Target, bacterial phosphoribosylglycinamide formyltransferase: MTNEQRTEQIIKKYGFDLINISKEEIIDLLQKEIADYQPGSSEYLRVLCGYLYCMGDISDVPLLEKAKYSINMDVGCMIDSEWIDSLKNGGISSQYIRSRQEIIDDFVLYYKDFQAEEEGLE

Starting nanobody, numbered sequentially along its chain: EVQLVESGGGLVQPGGSLRLSCAASGFTFSDYYMSWVRQAPGKGLEWIGRISRKGSTRYNPSLKSLVTISRDNSKNTLYLQMNSLRAEDTATYYCARNEGELGEKNYWGQGTTVTVSS

The predicted pose of the binder on its target:
Amino acid sequence: MTNEQRTEQIIKKYGFDLINISKEEIIDLLQKEIADYQPGSSEYLRVLCGYLYCMGDISDVPLLEKAKYSINMDVGCMIDSEWIDSLKNGGISSQYIRSRQEIIDDFVLYYKDFQAEEEGLE
Amino acid sequence: EVQLVESGGGLVQPGGSLRLSCAASGFTFSDYYMSWVRQAPGKGLEWIGRISRKGSTRYNPSLKSLVTISRDNSKNTLYLQMNSLRAEDTATYYCARNEGELGEKNYWGQGTTVTVSS
């Protein structure tokens, strides 16, 4: 199963009704992937980080930083520093950081129509 | 040997447009997803977008209305069209071949610098 197919399955499983998503389950999936990253698309790791952002707070910053910085450059680029900075800033907008709700809306916009590429290879 | 060479950067006024090119060699260009990333002064790398082998695109939602990625497989060239440029778009812009590997010169170029200033 490619990383994009895994991403599609996670989106189908959890959707975007954040109140019904287990933060603990997202953390577990993310920690497992960091420990044994499957080569290929960064989308699976990215979508897990995005869910954690949407449900998380400043206490989740260390795990997001580990995901962003400990694997490779593609992952590092795809996991947005704005997510980390937003949690550190309590979700309040500033010169370089949009409000929490704006960032959540963009996450939903990106993934709501996500489809794995048919070829599945990088 | 894989090479990616960005070009088209320069000085542009706010509200202006710019098209960047990335010339690829040393691999079968049409077999790979390609990406654009950028790094502004004092910031980390920021993903701009990605284009699949068949030309489907995905963009950072914060930039989606400002950028368009395209590719011409017959010329082994990746393009980034940027519109309505702002001072915060000042950065070095890099193209990358998506393999999930870090930082080797063979997988991304040396960048082209865009400066947005009045």
């Amino acid at each position: 199963m490619t990383n994009e197919q895994r991403t599609e399955q996670i989106i189908k499983k959890y959707g975007f009704d954040l109140i019904n998503i287990s933060k603990e389950e997202i953390i577990d999936l993310l920690q497992k992937e960091i420990a044994d990253y499957q080569p290929g698309s960064s989308e699976y790791l990215r979508v897990l980080c995005g869910y954690l952002y949407c449900m998380g707070d400043i206490s989740d910053v260390p795990l997001l930083e580990k995901a962003k910085y400990s694997i490779n450059m593609d992952v590092g680029c795809m996991i947005d520093s704005e997510w980390i900075d937003s949690l550190k800033n309590g979700g309040i907008s500033s010169q370089y950081i949009r409000s929490r709700q704006e960032i959540i809306d963009d996450f939903v916009l990106y993934y709501k129509d996500f489809q794995a590429e048919e070829e599945g290879l990088e | 040997e894989v090479q990616l060479v960005e070009s088209g950067g320069g000085l542009v006024q706010p509200g202006g447009s710019l098209r960047l090119s990335c010339a690829a060699s040393g691999f079968t260009f049409s077999d790979y997803y390609m990406s654009w990333v950028r790094q502004a002064p004092g910031k980390g790398l920021e993903w701009i977008g990605r284009i699949s082998r068949k030309g489907s695109t995905r963009y950072n939602p914060s930039l989606k209305s400002l950028v368009t990625i395209s590719r011409d497989n017959s010329k082994n060239t990746l393009y980034l069209q940027m519109n309505s440029l702002r001072a915060e778009d000042t950065a070095t812009y890099y193209c990358a071949r998506n393999e999930g590997e870090l930082g080797e010169k063979n997988y991304w170029g040396q960048g082209t610098t865009v400066t947005v200033s009045s």

All structures and binding outcomes here are computed predictions, with no affinity measurements behind them.

## Mutant 1

Q: Is complex formation predicted to be favoured or disfavoured by Y to H at position 33 and R to M at position 58 of the binder?

A: Disfavoured, so the starting design remains the current lead. There, binder Y33 rests against target E117, while binder R58 forms salt bridges with target E4, E43 and E117, lies against Y110 and F114, and hydrogen-bonds to the Q115 backbone. The mutant cannot be placed reliably, but uncharged methionine could not keep those bridges.

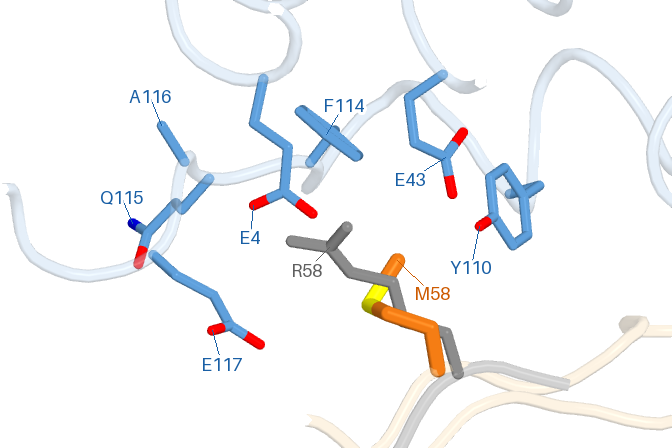
R to M at position 58, with the old side chain gray, the new one orange, and target residues including E4, E43 and E117 blue. Throughout, dashed lines are the polar contacts of just the one model drawn; the text follows the consensus of the predictions, so the two can differ.

## Mutant 2

Q: With R to H at position 53 and R to K at position 58, is predicted binding worse than the current lead's?

A: Yes, worse. In the lead, binder R53 touches target E119 and hydrogen-bonds to the L121 backbone. Lysine keeps the charge at 58, but with no dependable model of this complex, contacts cannot explain the decline.

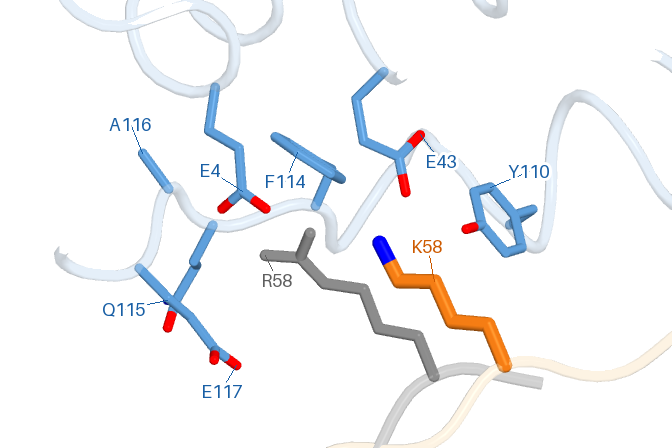
R to K at position 58, near target E4, E43, Y110 and E117.

## Mutant 3

Q: Which predicted bin fits Y to S at position 33 with R to N at position 53: stronger binder, weaker binder or no change?

A: Stronger binder, and this becomes the current lead. The old residues touched target E117, E119 and L121, whereas neither smaller replacement makes a lasting contact. Binder W47 also loses its contact with target C77. These losses do not explain the gain.

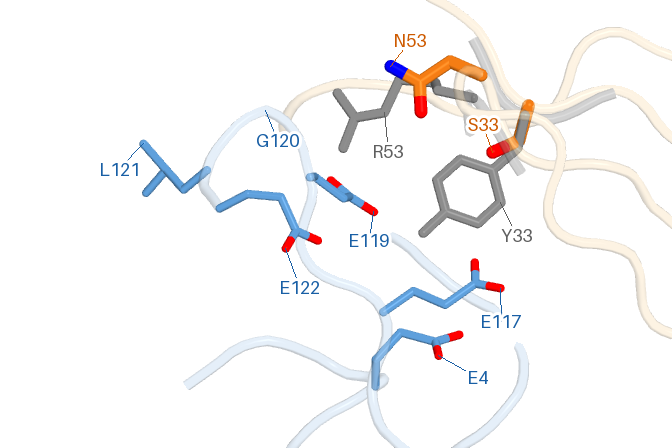
R to N at position 53 and Y to S at position 33, near target E117, E119 and L121.

## Mutant 4

Q: Where do D to K at position 31, S to N at position 52 and S to K at position 56 put predicted binding relative to the current lead?

A: Ahead, so all three are carried forward. Binder N52 hydrogen-bonds to target E117, which serine only grazed, while position 56 gives up its own hydrogen bond to that residue. Binder K31 newly brushes target G120 and L121. Elsewhere, binder R50 switches from target E4 and E43 to E117, and binder E101 meets target E119. Added positive charge plausibly suits this acidic surface, though no single mutation can be credited.

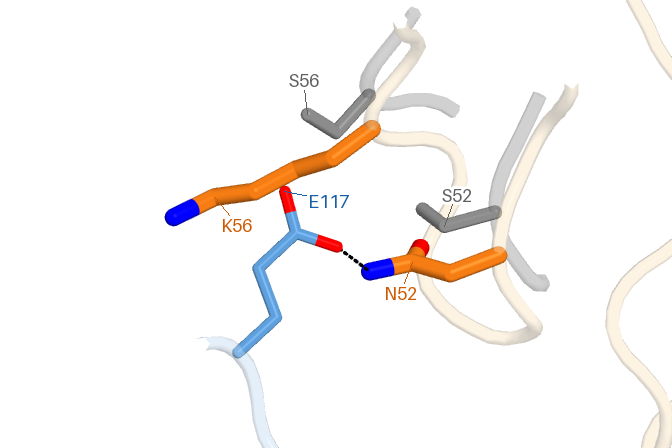
S to K at position 56 and S to N at position 52, beside target E117.

## Mutant 5

Q: Are N to S at position 52, K to R at position 56 and E to K at position 101 together enhancing, neutral or detrimental for modelled affinity?

A: Strongly detrimental. Binder R56 gains a salt bridge to target E117 and a hydrogen bond to the Q115 backbone. However, binder S52 and R50 lose their bonds to target E117, binder K101 leaves target E119, and binder E99 releases target P39 and N72. The scattered losses seem to outweigh the local gain.

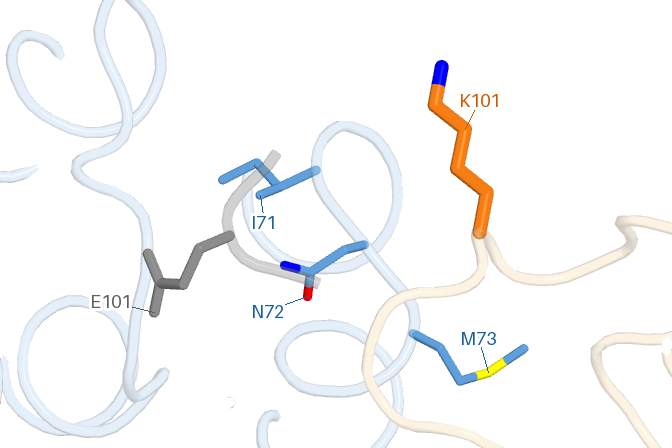
E to K at position 101, with the old binder overlaid on the new pose, near target I71, N72 and M73.

## Mutant 6

Q: Do R to Q at position 58, E to R at position 101 and N to Y at position 106 improve predicted binding, or are they a liability?

A: They are a serious liability. Binder Q58 hydrogen-bonds to target Y110 but forfeits arginine's salt bridges, a likely cost. The binder shifts, and its R101 only skims target P39 and G40. A new hydrogen bond from binder Y106 to target D74 does not rescue it.

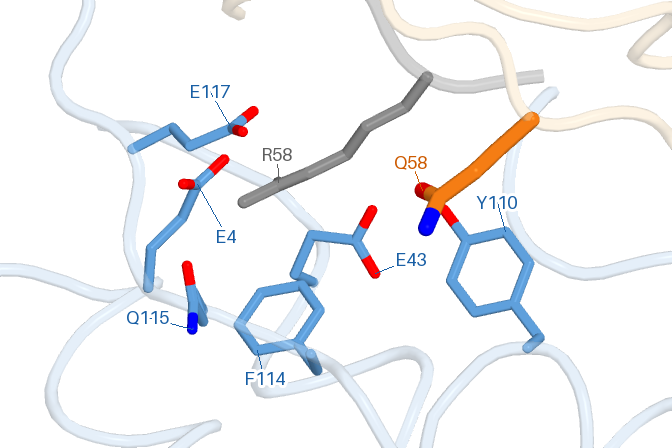
R to Q at position 58, near target E4, E43, Y110 and E117.

## Mutant 7

Q: Is modelled complex formation favoured or disfavoured by N to S at position 52, Y to F at position 59 and E to K at position 99?

A: Heavily disfavoured. Binder E99 lay against target P39 and hydrogen-bonded to N72, and the oppositely charged lysine does neither. Binder positions 50 and 52 also lose their bonds to target E117, so two patches appear weakened at once. Either ring at 59 only grazes target Y110.

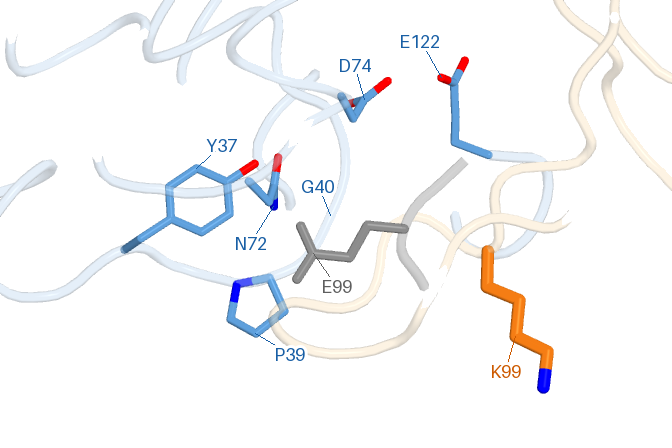
E to K at position 99, near target P39, N72 and E122.

## Mutant 8

Q: With N to K at position 52, K to N at position 54 and R to W at position 58, is binding expected to be worse than the current lead's?

A: Yes, far worse. In a shifted pose, binder K52 pairs with target E4, and position 54 trades a salt bridge to target E118 for a hydrogen bond to E117. Binder W58 lies against target M78 and Y110, suggesting that nonpolar contact is a poor substitute for arginine's charge pairing.

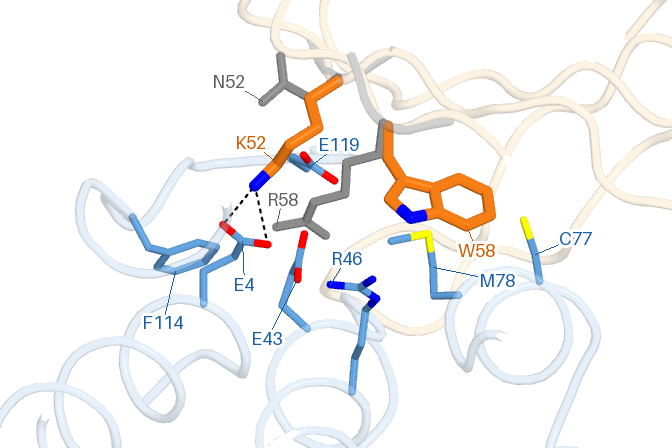
R to W at position 58 and N to K at position 52, with the old binder overlaid on the new pose, near target E4, E43 and M78.

## Mutant 9

Q: Do K to R at position 54, E to R at position 104 and K to M at position 105 give a predicted stronger binder, weaker binder or no change?

A: Essentially no change, and the current lead is kept. Binder R104 and M105, at previously little-used positions, both make backbone hydrogen bonds with target D74, and the methionine also meets target C77. As the pose moves, binder positions 54, 98 and 99 lose their bonds to target E118, D74 and N72, respectively. Gains and losses may cancel.

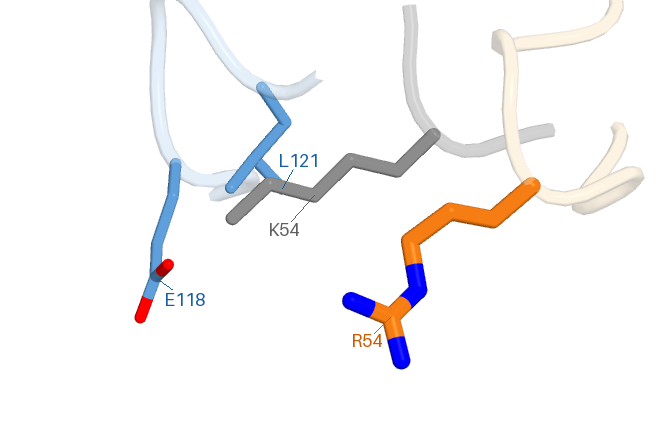
K to R at position 54, near target E118 and L121.

## Mutant 10

Q: Where does R to I at position 50 with G to D at position 100 stand against the current lead in computed binding?

A: Far behind. Isoleucine cannot keep binder R50's salt bridge to target E117. Binder D100, like the glycine, only brushes target P39 and G40. Both mutations make the binder more negative, which probably suits this acidic site badly.

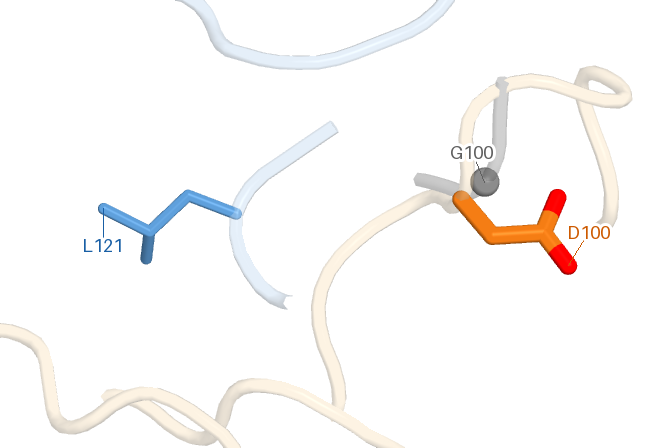
G to D at position 100, near target L121.

## Mutant 11

Q: For predicted affinity, are K to R at position 54, K to R at position 56 and E to K at position 101 enhancing, neutral or detrimental?

A: Very detrimental. Binder R56 gains a salt bridge to target E117, but position 54 loses its bridge to target E118. The pose shifts, binder K101 leaves target E119, and binder E99 loses its bond to target N72. Removing the like-charge pairing at 101 looks helpful on paper, yet brings no net benefit in this combination.

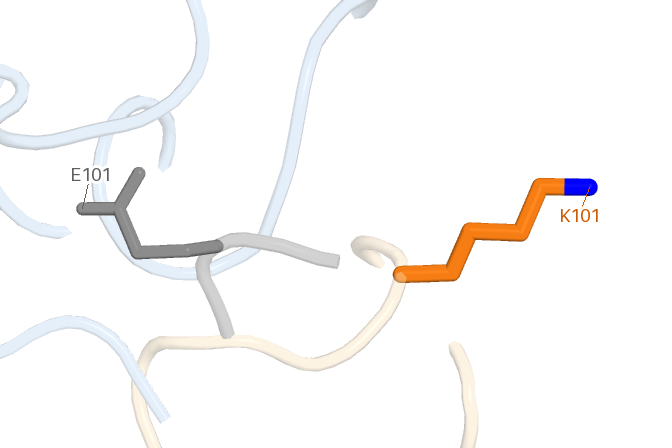
E to K at position 101, with the old binder overlaid on the new pose and no target residue close enough to draw.

## Mutant 12

Q: Do K to R at position 54 and E to D at position 99 improve modelled binding, or are they a liability?

A: They are a major liability, although both preserve charge. Binder R54 loses target E118, and binder D99 loses target P39 and N72, perhaps because aspartate is one carbon shorter. The binder moves, and its R50 no longer pairs with target E117.

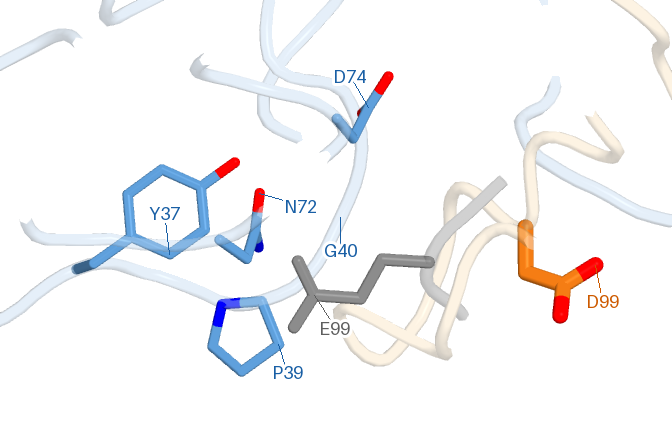
E to D at position 99, near target P39, N72 and D74.

## Mutant 13

Q: Is complex formation predicted to be favoured or disfavoured by K to R at position 56, R to K at position 58 and G to Q at position 103?

A: Strongly disfavoured. Binder R56 bridges to target E117, but binder K58 keeps only glancing contacts, and position 103 loses its light touch on target P39 as the pose changes. Charge alone seems insufficient at 58, where arginine's broad, flat tip can engage several partners at once.

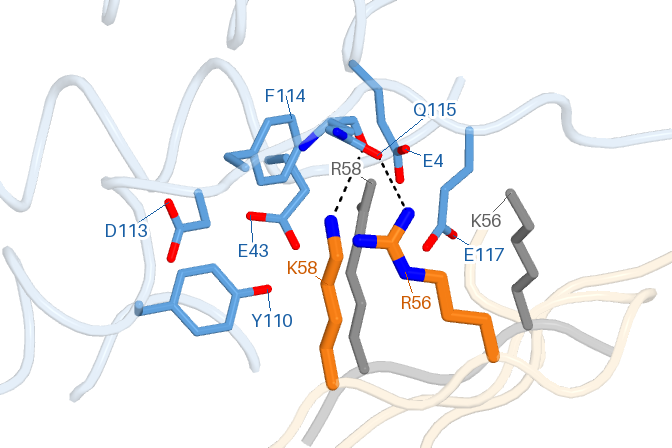
R to K at position 58 and K to R at position 56, near target E4, E43 and E117.

## Mutant 14

Q: With Y to F at position 59, E to H at position 99 and E to R at position 101, is computed binding worse than the current lead's?

A: Yes, worse. Binder H99 gives up target P39 and N72 for a faint contact with D74, and binder R101 finds no stable partner. Position 59 still just grazes target Y110, so the lost glutamates are the likelier cause.

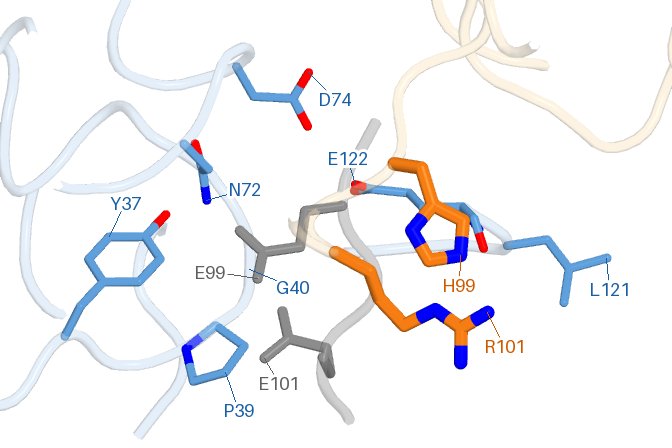
E to H at position 99 and E to R at position 101, near target P39, N72 and D74.

## Mutant 15

Q: Which predicted bin takes K to E at position 31, Y to H at position 32 and R to H at position 58: stronger binder, weaker binder or no change?

A: Much weaker binder. Positions 31 and 32 both lose touch with target L121. Binder H58, shorter than arginine and mostly neutral, rests on target M78 without salt bridges. In the altered pose, binder R50 and N52 also lose their bonds to target E117.

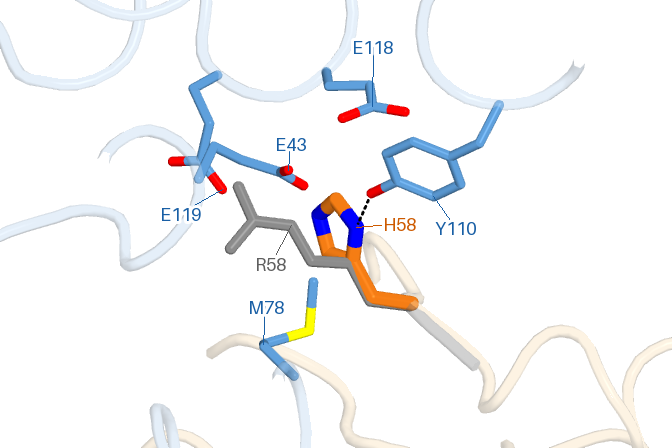
R to H at position 58, with the old binder overlaid on the new pose, near target E43, M78 and Y110.

## Mutant 16

Q: Where do N to S at position 52, R to T at position 58 and E to D at position 99 leave expected binding relative to the current lead?

A: Far behind. Each side chain is shortened, and lost reach may be the common problem. Binder S52 and D99 no longer hydrogen-bond to target E117 and N72, respectively, and binder T58 retains only target Y110. The pose shifts, with binder R50 turning from target E117 to E4 and E43.

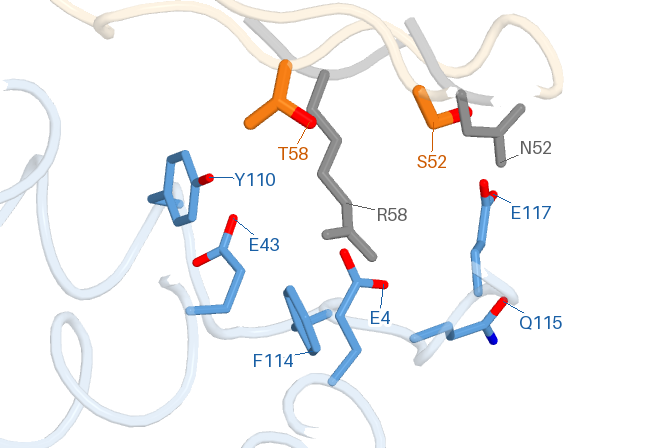
R to T at position 58 and N to S at position 52, near target E4, Y110 and E117.

## Mutant 17

Q: Is K to D at position 31 with E to F at position 101 enhancing, neutral or detrimental for computed affinity?

A: Sharply detrimental. Binder K31 brushed target G120 and L121, and binder E101 lay against target E119, but neither replacement holds a contact. The binder shifts, bringing its E46 near target D80. Repulsion there may contribute, since the modest lost contacts hardly explain so large a drop.

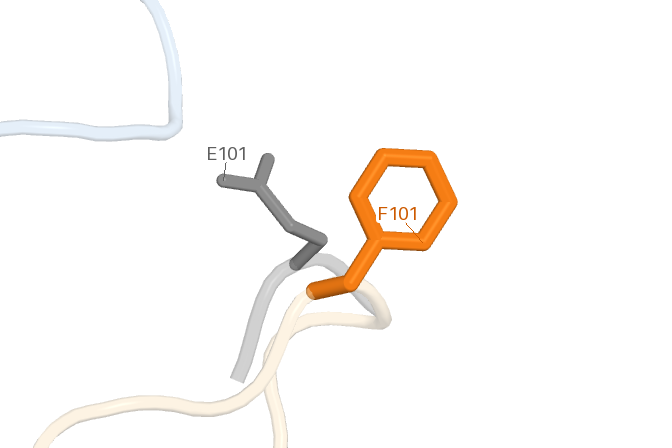
E to F at position 101, with the old binder overlaid on the new pose and no target residue near enough to show.

## Mutant 18

Q: Do R to K at position 50, N to G at position 53 and R to G at position 58 improve predicted binding, or are they a liability?

A: They are a severe liability. Glycine erases every steady contact at 58, while position 53 has none before or after. In the shifted pose, binder K50 pairs with target E4 and E43 instead of E117, apparently too little to compensate.

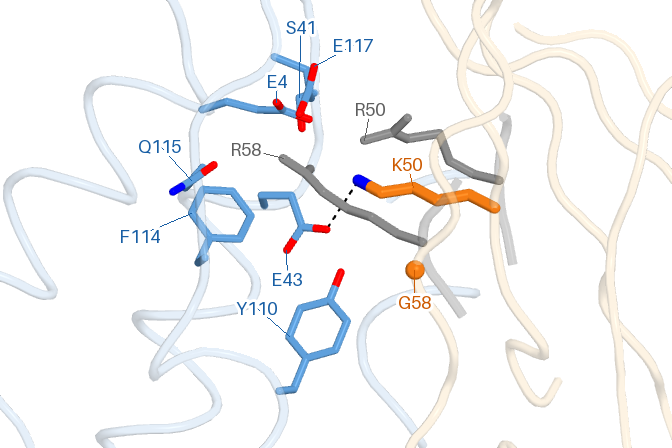
R to G at position 58 and R to K at position 50, near target E4, E43 and E117.

## What this target wants

The best design overall is mutant 4: EVQLVESGGGLVQPGGSLRLSCAASGFTFSKYSMSWVRQAPGKGLEWIGRINNKGKTRYNPSLKSLVTISRDNSKNTLYLQMNSLRAEDTATYYCARNEGELGEKNYWGQGTTVTVSS

It carries D to K at position 31, Y to S at position 33, S to N at position 52, R to N at position 53 and S to K at position 56. It is predicted to bind far better than the start, with a confidently modelled interface.

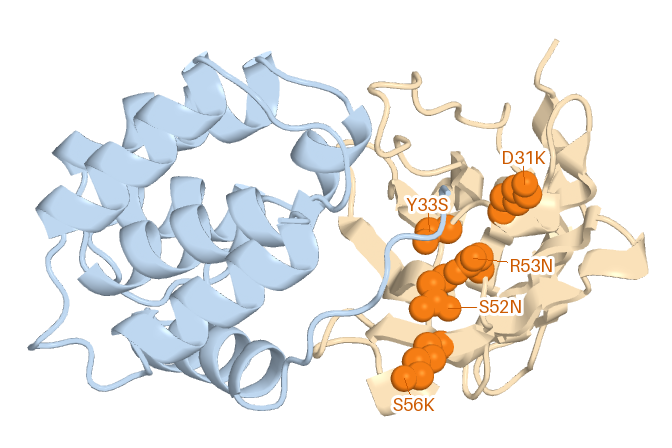
The final complex, with the target pale blue, the binder pale orange and side chains that differ from the start as orange spheres.

The predictions favour a positive, hydrogen-bonding CDR2 loop facing the target's glutamates. Binder R58 is central, linking target E4, E43 and E117 while lying against Y110 and F114. Every mutant replacing it fares worse, though each also carries other mutations. Binder R50 and N52 add bonds to target E117, and binder K54 pairs with target E118, a bridge lost without net cost in mutant 9. Small polar residues at 33 and 53 are favoured as a pair.

On the binder's framework, nonpolar V37, W47, P61 and W108 cover target M73, C77, M78 and Y110, while binder Y32 meets target L121. In CDR3, the binder's polar N98 and N106 contact target D74, and its E99 reaches target P39 and N72.

The predictions argue against adding positive charge indiscriminately, since every mutant replacing binder E99 or E101 falls behind. They also caution against assuming that same-charge swaps are safe, favouring arginine at 58 and glutamate at 99 over their closest chemical relatives.